# Nanobody design against a Gloeobacter kilaueensis plasmid stabilization system protein

Target, plasmid stabilization system protein: MIIAPEALEDLETIYSGIAADNPAAAVAFVQDLTNQLEKLAVLGITGASREWVSPGLRAFPYRERCFYFRIDDDSFVLLRVLHGKQDVTSQFAE

Starting binder, a nanobody numbered sequentially along its chain: DVQLVESGGGSVQAGGSLRLSCAASGRTSDIRTFAWFRQAPGKEREFVVAINLILSITSYADSVKGRFTISVDNAKDTVYLQMNSLKPEDTAVYYCAASPRMVFNPDDFEYWGLGTQVTVSS

The predicted pose of the binder on its target:
Amino acid sequence: MIIAPEALEDLETIYSGIAADNPAAAVAFVQDLTNQLEKLAVLGITGASREWVSPGLRAFPYRERCFYFRIDDDSFVLLRVLHGKQDVTSQFAE
Amino acid sequence: DVQLVESGGGSVQAGGSLRLSCAASGRTSDIRTFAWFRQAPGKEREFVVAINLILSITSYADSVKGRFTISVDNAKDTVYLQMNSLKPEDTAVYYCAASPRMVFNPDDFEYWGLGTQVTVSS
């Protein structure tokens, strides 16, 4: 699994937001997200297409977040981890 | 502030093993990432391995994958680098680094040790 810089910053923002009130819960939540992502990568789960947002974009909802990723030459590339109600179109407008 | 002190460097023959240690002190609870870098004479500093303590993710440079292992003893605030099957190309000064951020880019590491010499002879 490859994690893009923007996805790392998304995870850091998620961590910091929870850790302000409960550091132990922040660690547990972010590790749970990471464990789910590794399962997707190992099992070859491709999620749902978001081709109309960006070519090759895949999505997988999990615990009020959505993982946005691509599969590049058998590599799982995590692009973003956004809140489930965020407008994904503006995040990938390139 | 955080201080990092490396130890365990030395001279070994090719095929040998060494274990480096990095003791962290000070405000260590703010650290999210530990890393090892190395610099051979006349070369730029290169990434060896990093561990993200929050994400539980490790990342190895291709040149050391399968030979080197990073580990952390949270109770002692100590990071280890087990180096097996050493080659002359592994000869360098090895630096411990730490970051309060979860990223692995060299520019994001705020804290650095002074380094420990590893010499691998044929």
């Amino acid at each position: 699994m490859i994690i893009a810089p923007e996805a790392l910053e998304d995870l850091e923002t998620i961590y910091s937001g929870i850790a302000a009130d409960n550091p132990a819960a922040a660690v547990a939540f972010v590790q749970d997200l990471t464990n789910q992502l590794e399962k997707l990568a190992v099992l070859g789960i491709t999620g749902a297409s978001r081709e109309w947002v960006s070519p090759g974009l895949r999505a997988f909802p999990y615990r009020e977040r959505c993982f946005y990723f691509r599969i590049d030459d058998d590599s799982f590339v995590l692009l973003r981890v956004l809140h489930g109600k965020q407008d994904v179109t503006s995040q990938f407008a390139e | 502030d955080v201080q990092l002190v490396e130890s365990g460097g030395g001279s070994v023959q090719a095929g040998g093993s060494l274990r480096l240690s990095c003791a962290a002190s000070g405000r260590t609870s703010d650290i999210r990432t530990f890393a090892w870098f190395r610099q051979a004479p006349g070369k730029e500093r290169e990434f060896v391995v990093a561990i993200n303590l929050i994400l539980s993710i490790t990342s190895y440079a291709d040149s050391v994958k399968g030979r080197f292992t990073i580990s952390v003893d949270n109770a002692k605030d100590t990071v280890y680098l087990q180096m097996n099957s050493l080659k002359p190309e592994d000869t360098a000064v090895y630096y411990c680094a730490a970051s309060p951020r979860m990223v692995f880019n060299p520019d994001d590491f705020e804290y650095w040790g002074l380094g420990t010499q590893v010499t691998v002879s044929s």

All structures and shifts in binding are computed predictions, and none is confirmed by measurement.

## Candidate 1: phenylalanine 104 to tryptophan

Applied to the starting binder, our baseline, phenylalanine 104 to tryptophan is predicted to disfavor binding. The change enlarges an aromatic side chain in the CDR3 loop. Neither version has a reliable placement on the target, so contacts cannot explain the loss. The baseline stays.

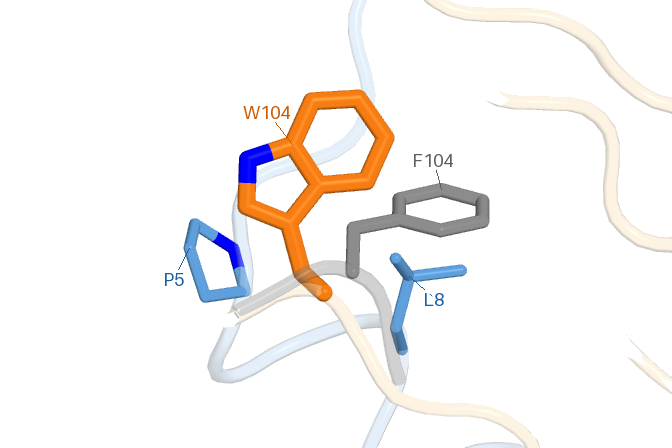
Phenylalanine 104 to tryptophan near target Pro5 and Leu8, the old binder overlaid on the new pose, with the old side chain gray, the new orange and target residues blue. Here and below, any dashes link polar atoms that lie close in one sampled model; the text goes by what most predictions agree on, which may be fewer bonds.

## Candidate 2: methionine 102 to isoleucine

According to the prediction, methionine 102 to isoleucine makes the binder worse at holding the target. This CDR3 side chain stays hydrophobic but becomes shorter and branched. The pose remains uncertain, and Met102 is retained.

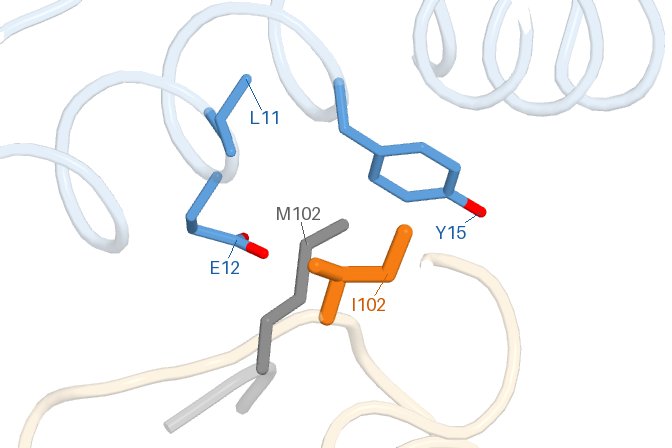
Methionine 102 to isoleucine, with target Leu11, Glu12 and Tyr15.

## Candidate 3: leucine 55 to proline, isoleucine 57 to valine

The predicted binding call for this CDR2 pair is a loss. Proline restricts the backbone and valine trims a hydrophobic side chain, but with no dependable pose, neither can be singled out. Both are dropped.

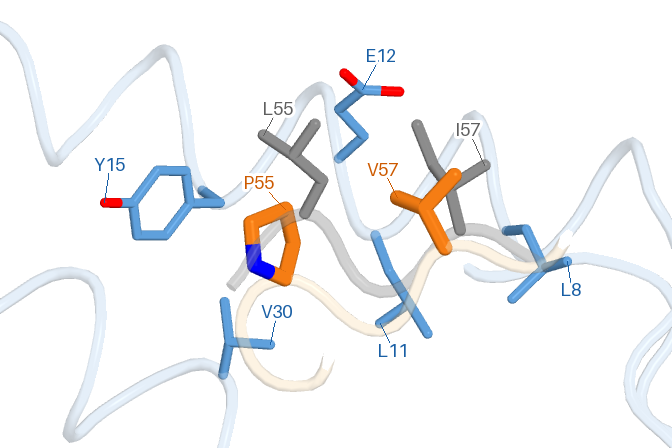
Leucine 55 to proline and isoleucine 57 to valine near target Leu8, Leu11, Glu12, Tyr15 and Val30, the old binder overlaid on the new pose.

## Candidate 4: serine 56 to tyrosine

With serine 56 to tyrosine, binding is expected to stay about level with the baseline. A large ring at this CDR2 position leaves the binder's placement just as unresolved. Ser56 remains.

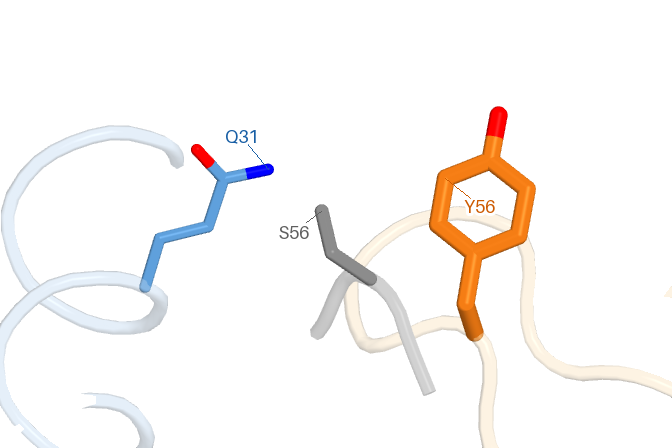
Serine 56 to tyrosine, with target Gln31.

## Candidate 5: isoleucine 54 to leucine, leucine 55 to phenylalanine

Predicted binding deteriorates with these two CDR2 changes. Both preserve hydrophobic character, one moving a branch and the other introducing a ring. No trustworthy interface emerges to explain the result, and the baseline stands.

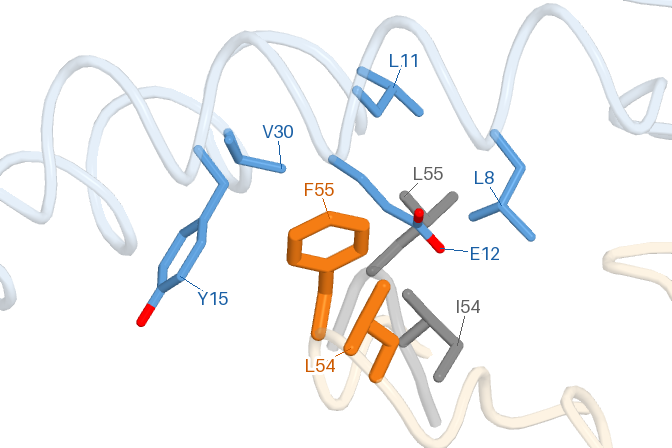
Isoleucine 54 to leucine and leucine 55 to phenylalanine near target Leu8, Leu11, Glu12, Tyr15 and Val30, the old binder overlaid on the new pose.

## Candidate 6: arginine 32 to alanine

If the binder acquires arginine 32 to alanine, the modelled complex is less stable. CDR1 gives up a long, positively charged side chain, whose role is unclear while the pose is unsettled. Arg32 is kept.

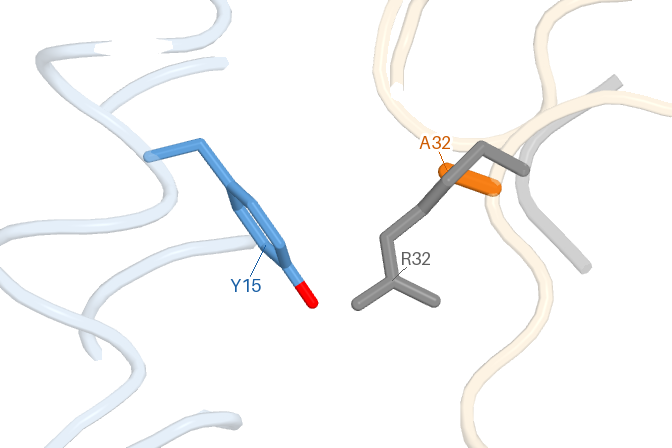
Arginine 32 to alanine, with target Tyr15.

## Candidate 7: leucine 55 to glutamine

Applied to the baseline, leucine 55 to glutamine is predicted to disfavor binding. A polar amide replaces a hydrocarbon in CDR2. Lost hydrophobic surface may matter, though there are no reliable contacts to check. Leu55 stays.

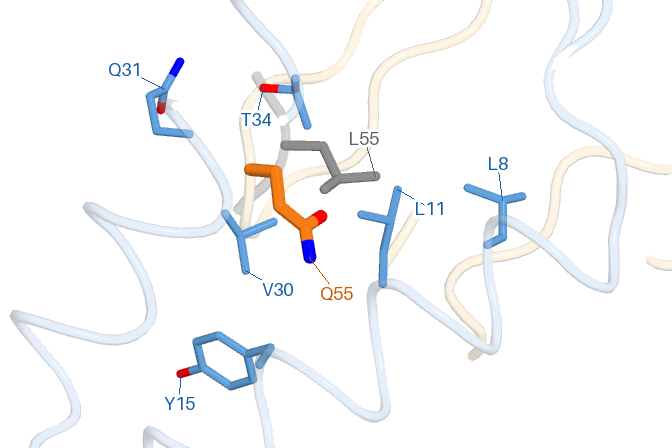
Leucine 55 to glutamine, with target Leu8, Leu11, Tyr15, Val30, Gln31 and Thr34.

## Candidate 8: methionine 102 to phenylalanine

According to the prediction, methionine 102 to phenylalanine makes the binder far better at holding the target. The complex now has a defined pose, with the binder's Phe102 resting against Leu8, Leu11, Glu12 and Tyr15 on one face of a target helix. A broad, rigid, nonpolar ring plausibly covers this largely hydrophobic patch better than flexible methionine or short isoleucine. This becomes the baseline.

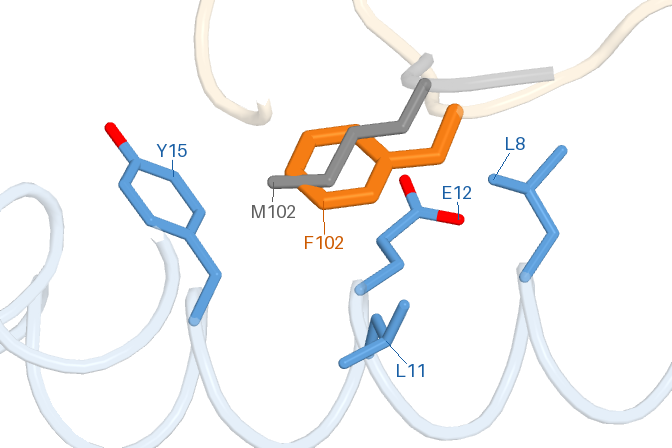
Methionine 102 to phenylalanine, with target Leu8, Leu11, Glu12 and Tyr15.

## Candidate 9: leucine 55 to isoleucine, arginine 101 to tyrosine

The predicted binding call for this pair is a large loss. In the baseline, the binder's Leu55 nestles against target Leu11, Val30 and Thr34, with a backbone hydrogen bond to Thr34. In CDR3, Arg101 lies against target Glu12 and forms a salt bridge with it.

The candidate has no settled pose. Tyrosine cannot supply the positive charge, and isoleucine may fit differently, but their effects are not separable. Neither is kept.

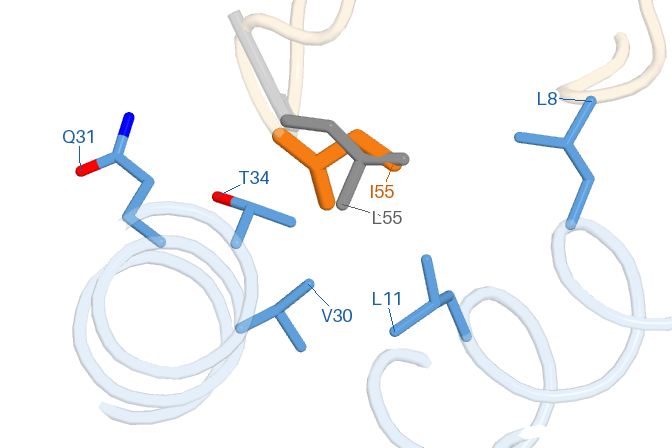
Leucine 55 to isoleucine, with target Leu8, Leu11, Val30, Gln31 and Thr34.

## Candidate 10: aspartate 30 to serine, arginine 32 to glycine

With these CDR1 changes, binding is expected to decrease sharply from the baseline. The binder's Asp30 has no persistent target contact and Arg32 only grazes target Tyr15, yet the pose becomes uncertain. Such sparse contacts do not explain the loss, though glycine might loosen the loop. The pair is discarded.

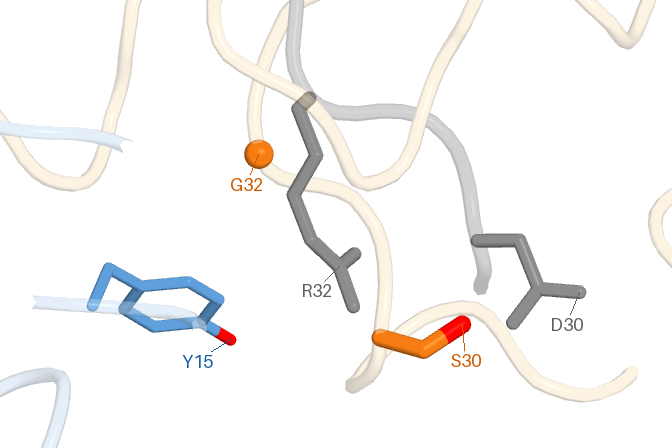
Aspartate 30 to serine and arginine 32 to glycine, with target Tyr15.

## Candidate 11: aspartate 107 to glutamate

Predicted binding deteriorates greatly with aspartate 107 to glutamate. This CDR3 residue makes no consistent contact with the target, and the change keeps its charge while adding one methylene. Contacts do not account for the defined pose disappearing. Asp107 stays.

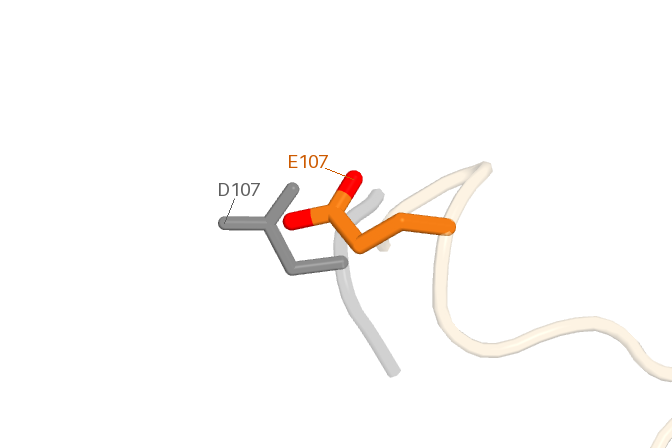
Aspartate 107 to glutamate, with no target residue close enough to draw.

## Candidate 12: arginine 101 to tyrosine, phenylalanine 102 to lysine

If the binder acquires both CDR3 changes, the modelled complex is far less stable. They remove the charge paired with target Glu12 and the ring covering target Leu8, Leu11 and Tyr15, and no reliable pose remains. Lysine probably suits that hydrophobic patch poorly, although either change could be responsible. The baseline holds.

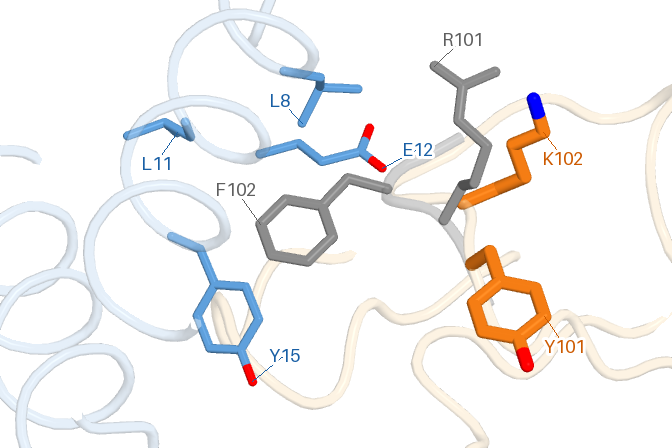
Arginine 101 to tyrosine and phenylalanine 102 to lysine, with target Leu8, Leu11, Glu12 and Tyr15.

## Candidate 13: isoleucine 54 to tyrosine, isoleucine 57 to lysine

Applied to the baseline, this CDR2 pair is predicted to strongly disfavor binding. The binder's Ile54 sits against target Tyr15 and makes a backbone hydrogen bond to target Gln31, while Ile57 meets target Ile3. Afterward, the placement is unresolved. Extra bulk at 54, a charge beside target Ile3, or both may be responsible. The isoleucines remain.

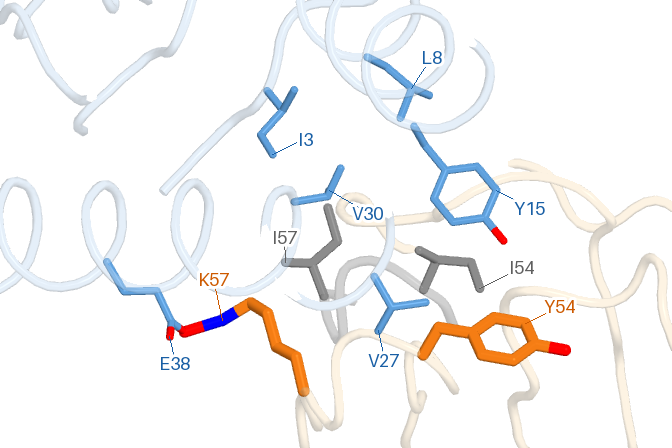
Isoleucine 54 to tyrosine and isoleucine 57 to lysine, with target Ile3, Leu8, Tyr15, Val27, Val30 and Glu38.

## Candidate 14: leucine 55 to aspartate, arginine 101 to alanine

According to the prediction, these changes make the binder much worse at holding the target. Aspartate brings charge to where leucine meets target Leu11 and Val30, and alanine cannot form the salt bridge to target Glu12. Either could explain why the pose dissolves. Both are dropped.

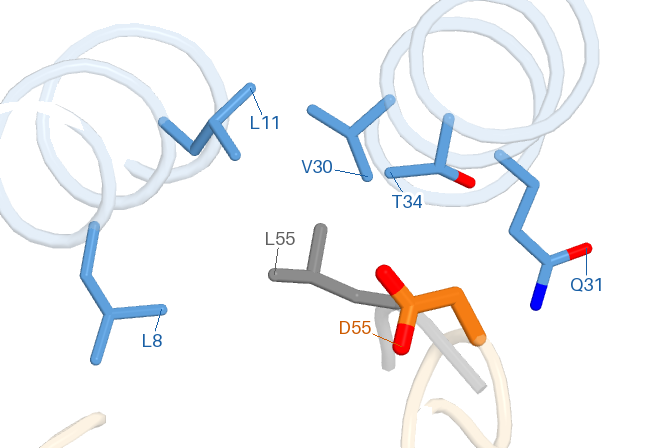
Leucine 55 to aspartate near target Leu8, Leu11, Val30, Gln31 and Thr34, the candidate overlaid on the earlier design's pose.

## Candidate 15: leucine 55 to asparagine, phenylalanine 104 to tyrosine

The predicted binding call for this combination is a large loss. Both changes add polarity at hydrophobic contacts: the binder's Leu55 with target Leu11 and Val30, and its Phe104 with target Leu8. The candidate lacks a dependable pose, and this result alone cannot divide the blame. The baseline is unchanged.

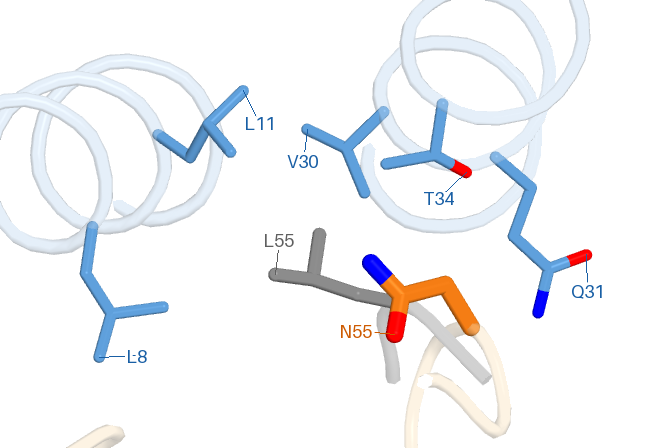
Leucine 55 to asparagine near target Leu8, Leu11, Val30, Gln31 and Thr34, the candidate overlaid on the earlier design's pose.

## Candidate 16: leucine 55 to asparagine

With leucine 55 to asparagine alone, binding is expected to fall far below the baseline. This change suffices to unsettle the pose, so the previous candidate says little about Tyr104. As with glutamine, a polar amide seems a poor partner for target Leu11 and Val30. Leu55 is retained.

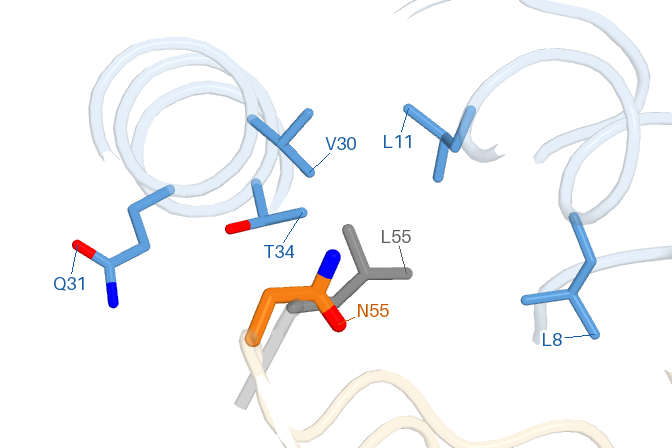
Leucine 55 to asparagine, with target Leu8, Leu11, Val30, Gln31 and Thr34.

## Candidate 17: serine 56 to proline

Predicted binding deteriorates markedly with serine 56 to proline. The binder's Ser56 only brushes target Gln31, whereas Pro56 presses against target Thr34. However, neighboring Leu55 loses both its packing and its backbone hydrogen bond with Thr34. Proline's constrained backbone probably reshapes CDR2, trading useful interactions for a poorer one. Serine stays.

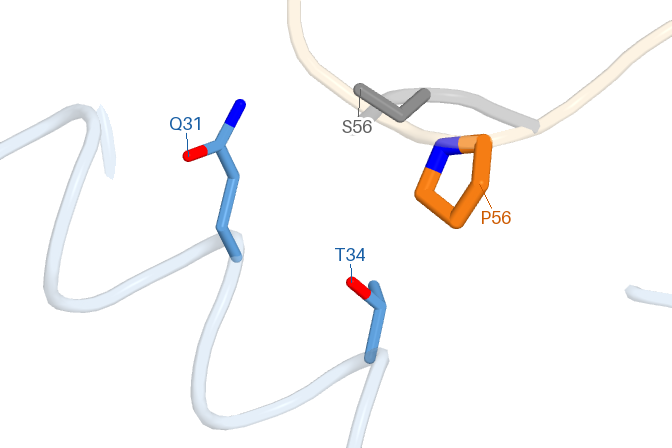
Serine 56 to proline, with target Gln31 and Thr34.

## Candidate 18: phenylalanine 102 to tyrosine

If the binder acquires phenylalanine 102 to tyrosine, the modelled complex is much less stable. One added hydroxyl costs the defined pose. The site formed by target Leu8, Leu11, Glu12 and Tyr15 may lack room or a hydrogen-bond partner for it, so an aromatic ring alone appears insufficient. Phe102 is kept.

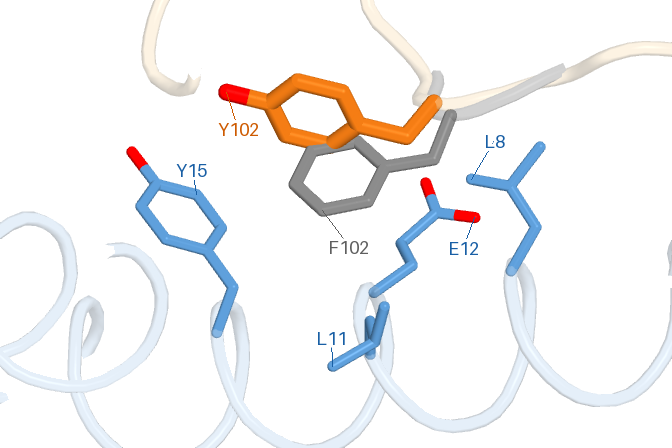
Phenylalanine 102 to tyrosine near target Leu8, Leu11, Glu12 and Tyr15, the candidate overlaid on the earlier design's pose.

## Candidate 19: serine 56 to glycine, proline 106 to glutamate

Applied to the baseline, this pair is predicted to favor binding. Gly56 in CDR2 gives up serine's faint contact with target Gln31, and position 106 in CDR3 has no lasting target contact before or after. These contacts do not explain the gain. Added backbone freedom might help either loop settle, but neither change is tested alone. Both enter the baseline.

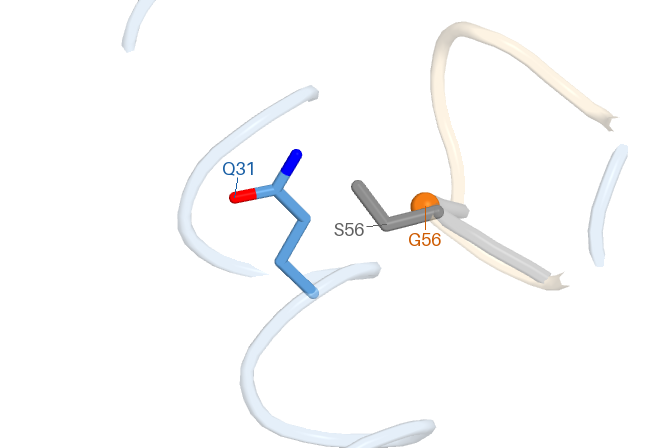
Serine 56 to glycine, with target Gln31.

## The resulting design

Candidate 19 is the best overall, carrying serine 56 to glycine, methionine 102 to phenylalanine and proline 106 to glutamate. It is predicted to bind far better than the starting nanobody, although its modelled interface is only moderately certain.

Final sequence: DVQLVESGGGSVQAGGSLRLSCAASGRTSDIRTFAWFRQAPGKEREFVVAINLILGITSYADSVKGRFTISVDNAKDTVYLQMNSLKPEDTAVYYCAASPRFVFNEDDFEYWGLGTQVTVSS

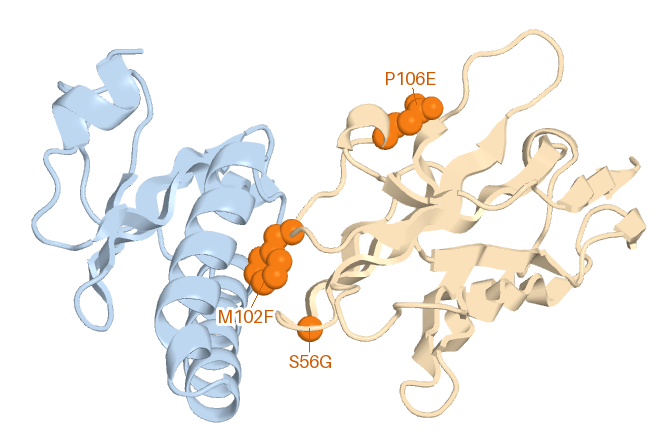
The whole final complex, with the target pale blue, the binder pale orange and side chains that differ from the start as orange spheres.

## What this target wants from a binder

The predictions favor hydrophobic coverage of a mostly helical surface by CDR2 and CDR3. The clearest preference is phenylalanine at binder position 102, against target Leu8, Leu11, Glu12 and Tyr15, with a backbone hydrogen bond to Glu12 in the final model. Beside it, positively charged Arg101 pairs with target Glu12, and Phe104 covers target Leu8.

In CDR2, the favored side chains are aliphatic: Ile54 against target Tyr15, Leu55 against target Leu11, Val30 and Thr34, and Ile57 against target Ile3 and Thr34. Backbone hydrogen bonds from Ile54 to target Gln31 and from Leu55 to target Thr34 complete the interface. Support for Ile54, Ile57 and Arg101 rests on contacts and paired changes only, and Gly56 and Glu106 are favored only as a pair.

The predictions advise against polar amides at binder position 55, proline at 56, isoleucine or tyrosine at 102, and tryptophan at 104. They also favor keeping Arg32 and Asp107, since even residues with little or no target contact can be costly to change.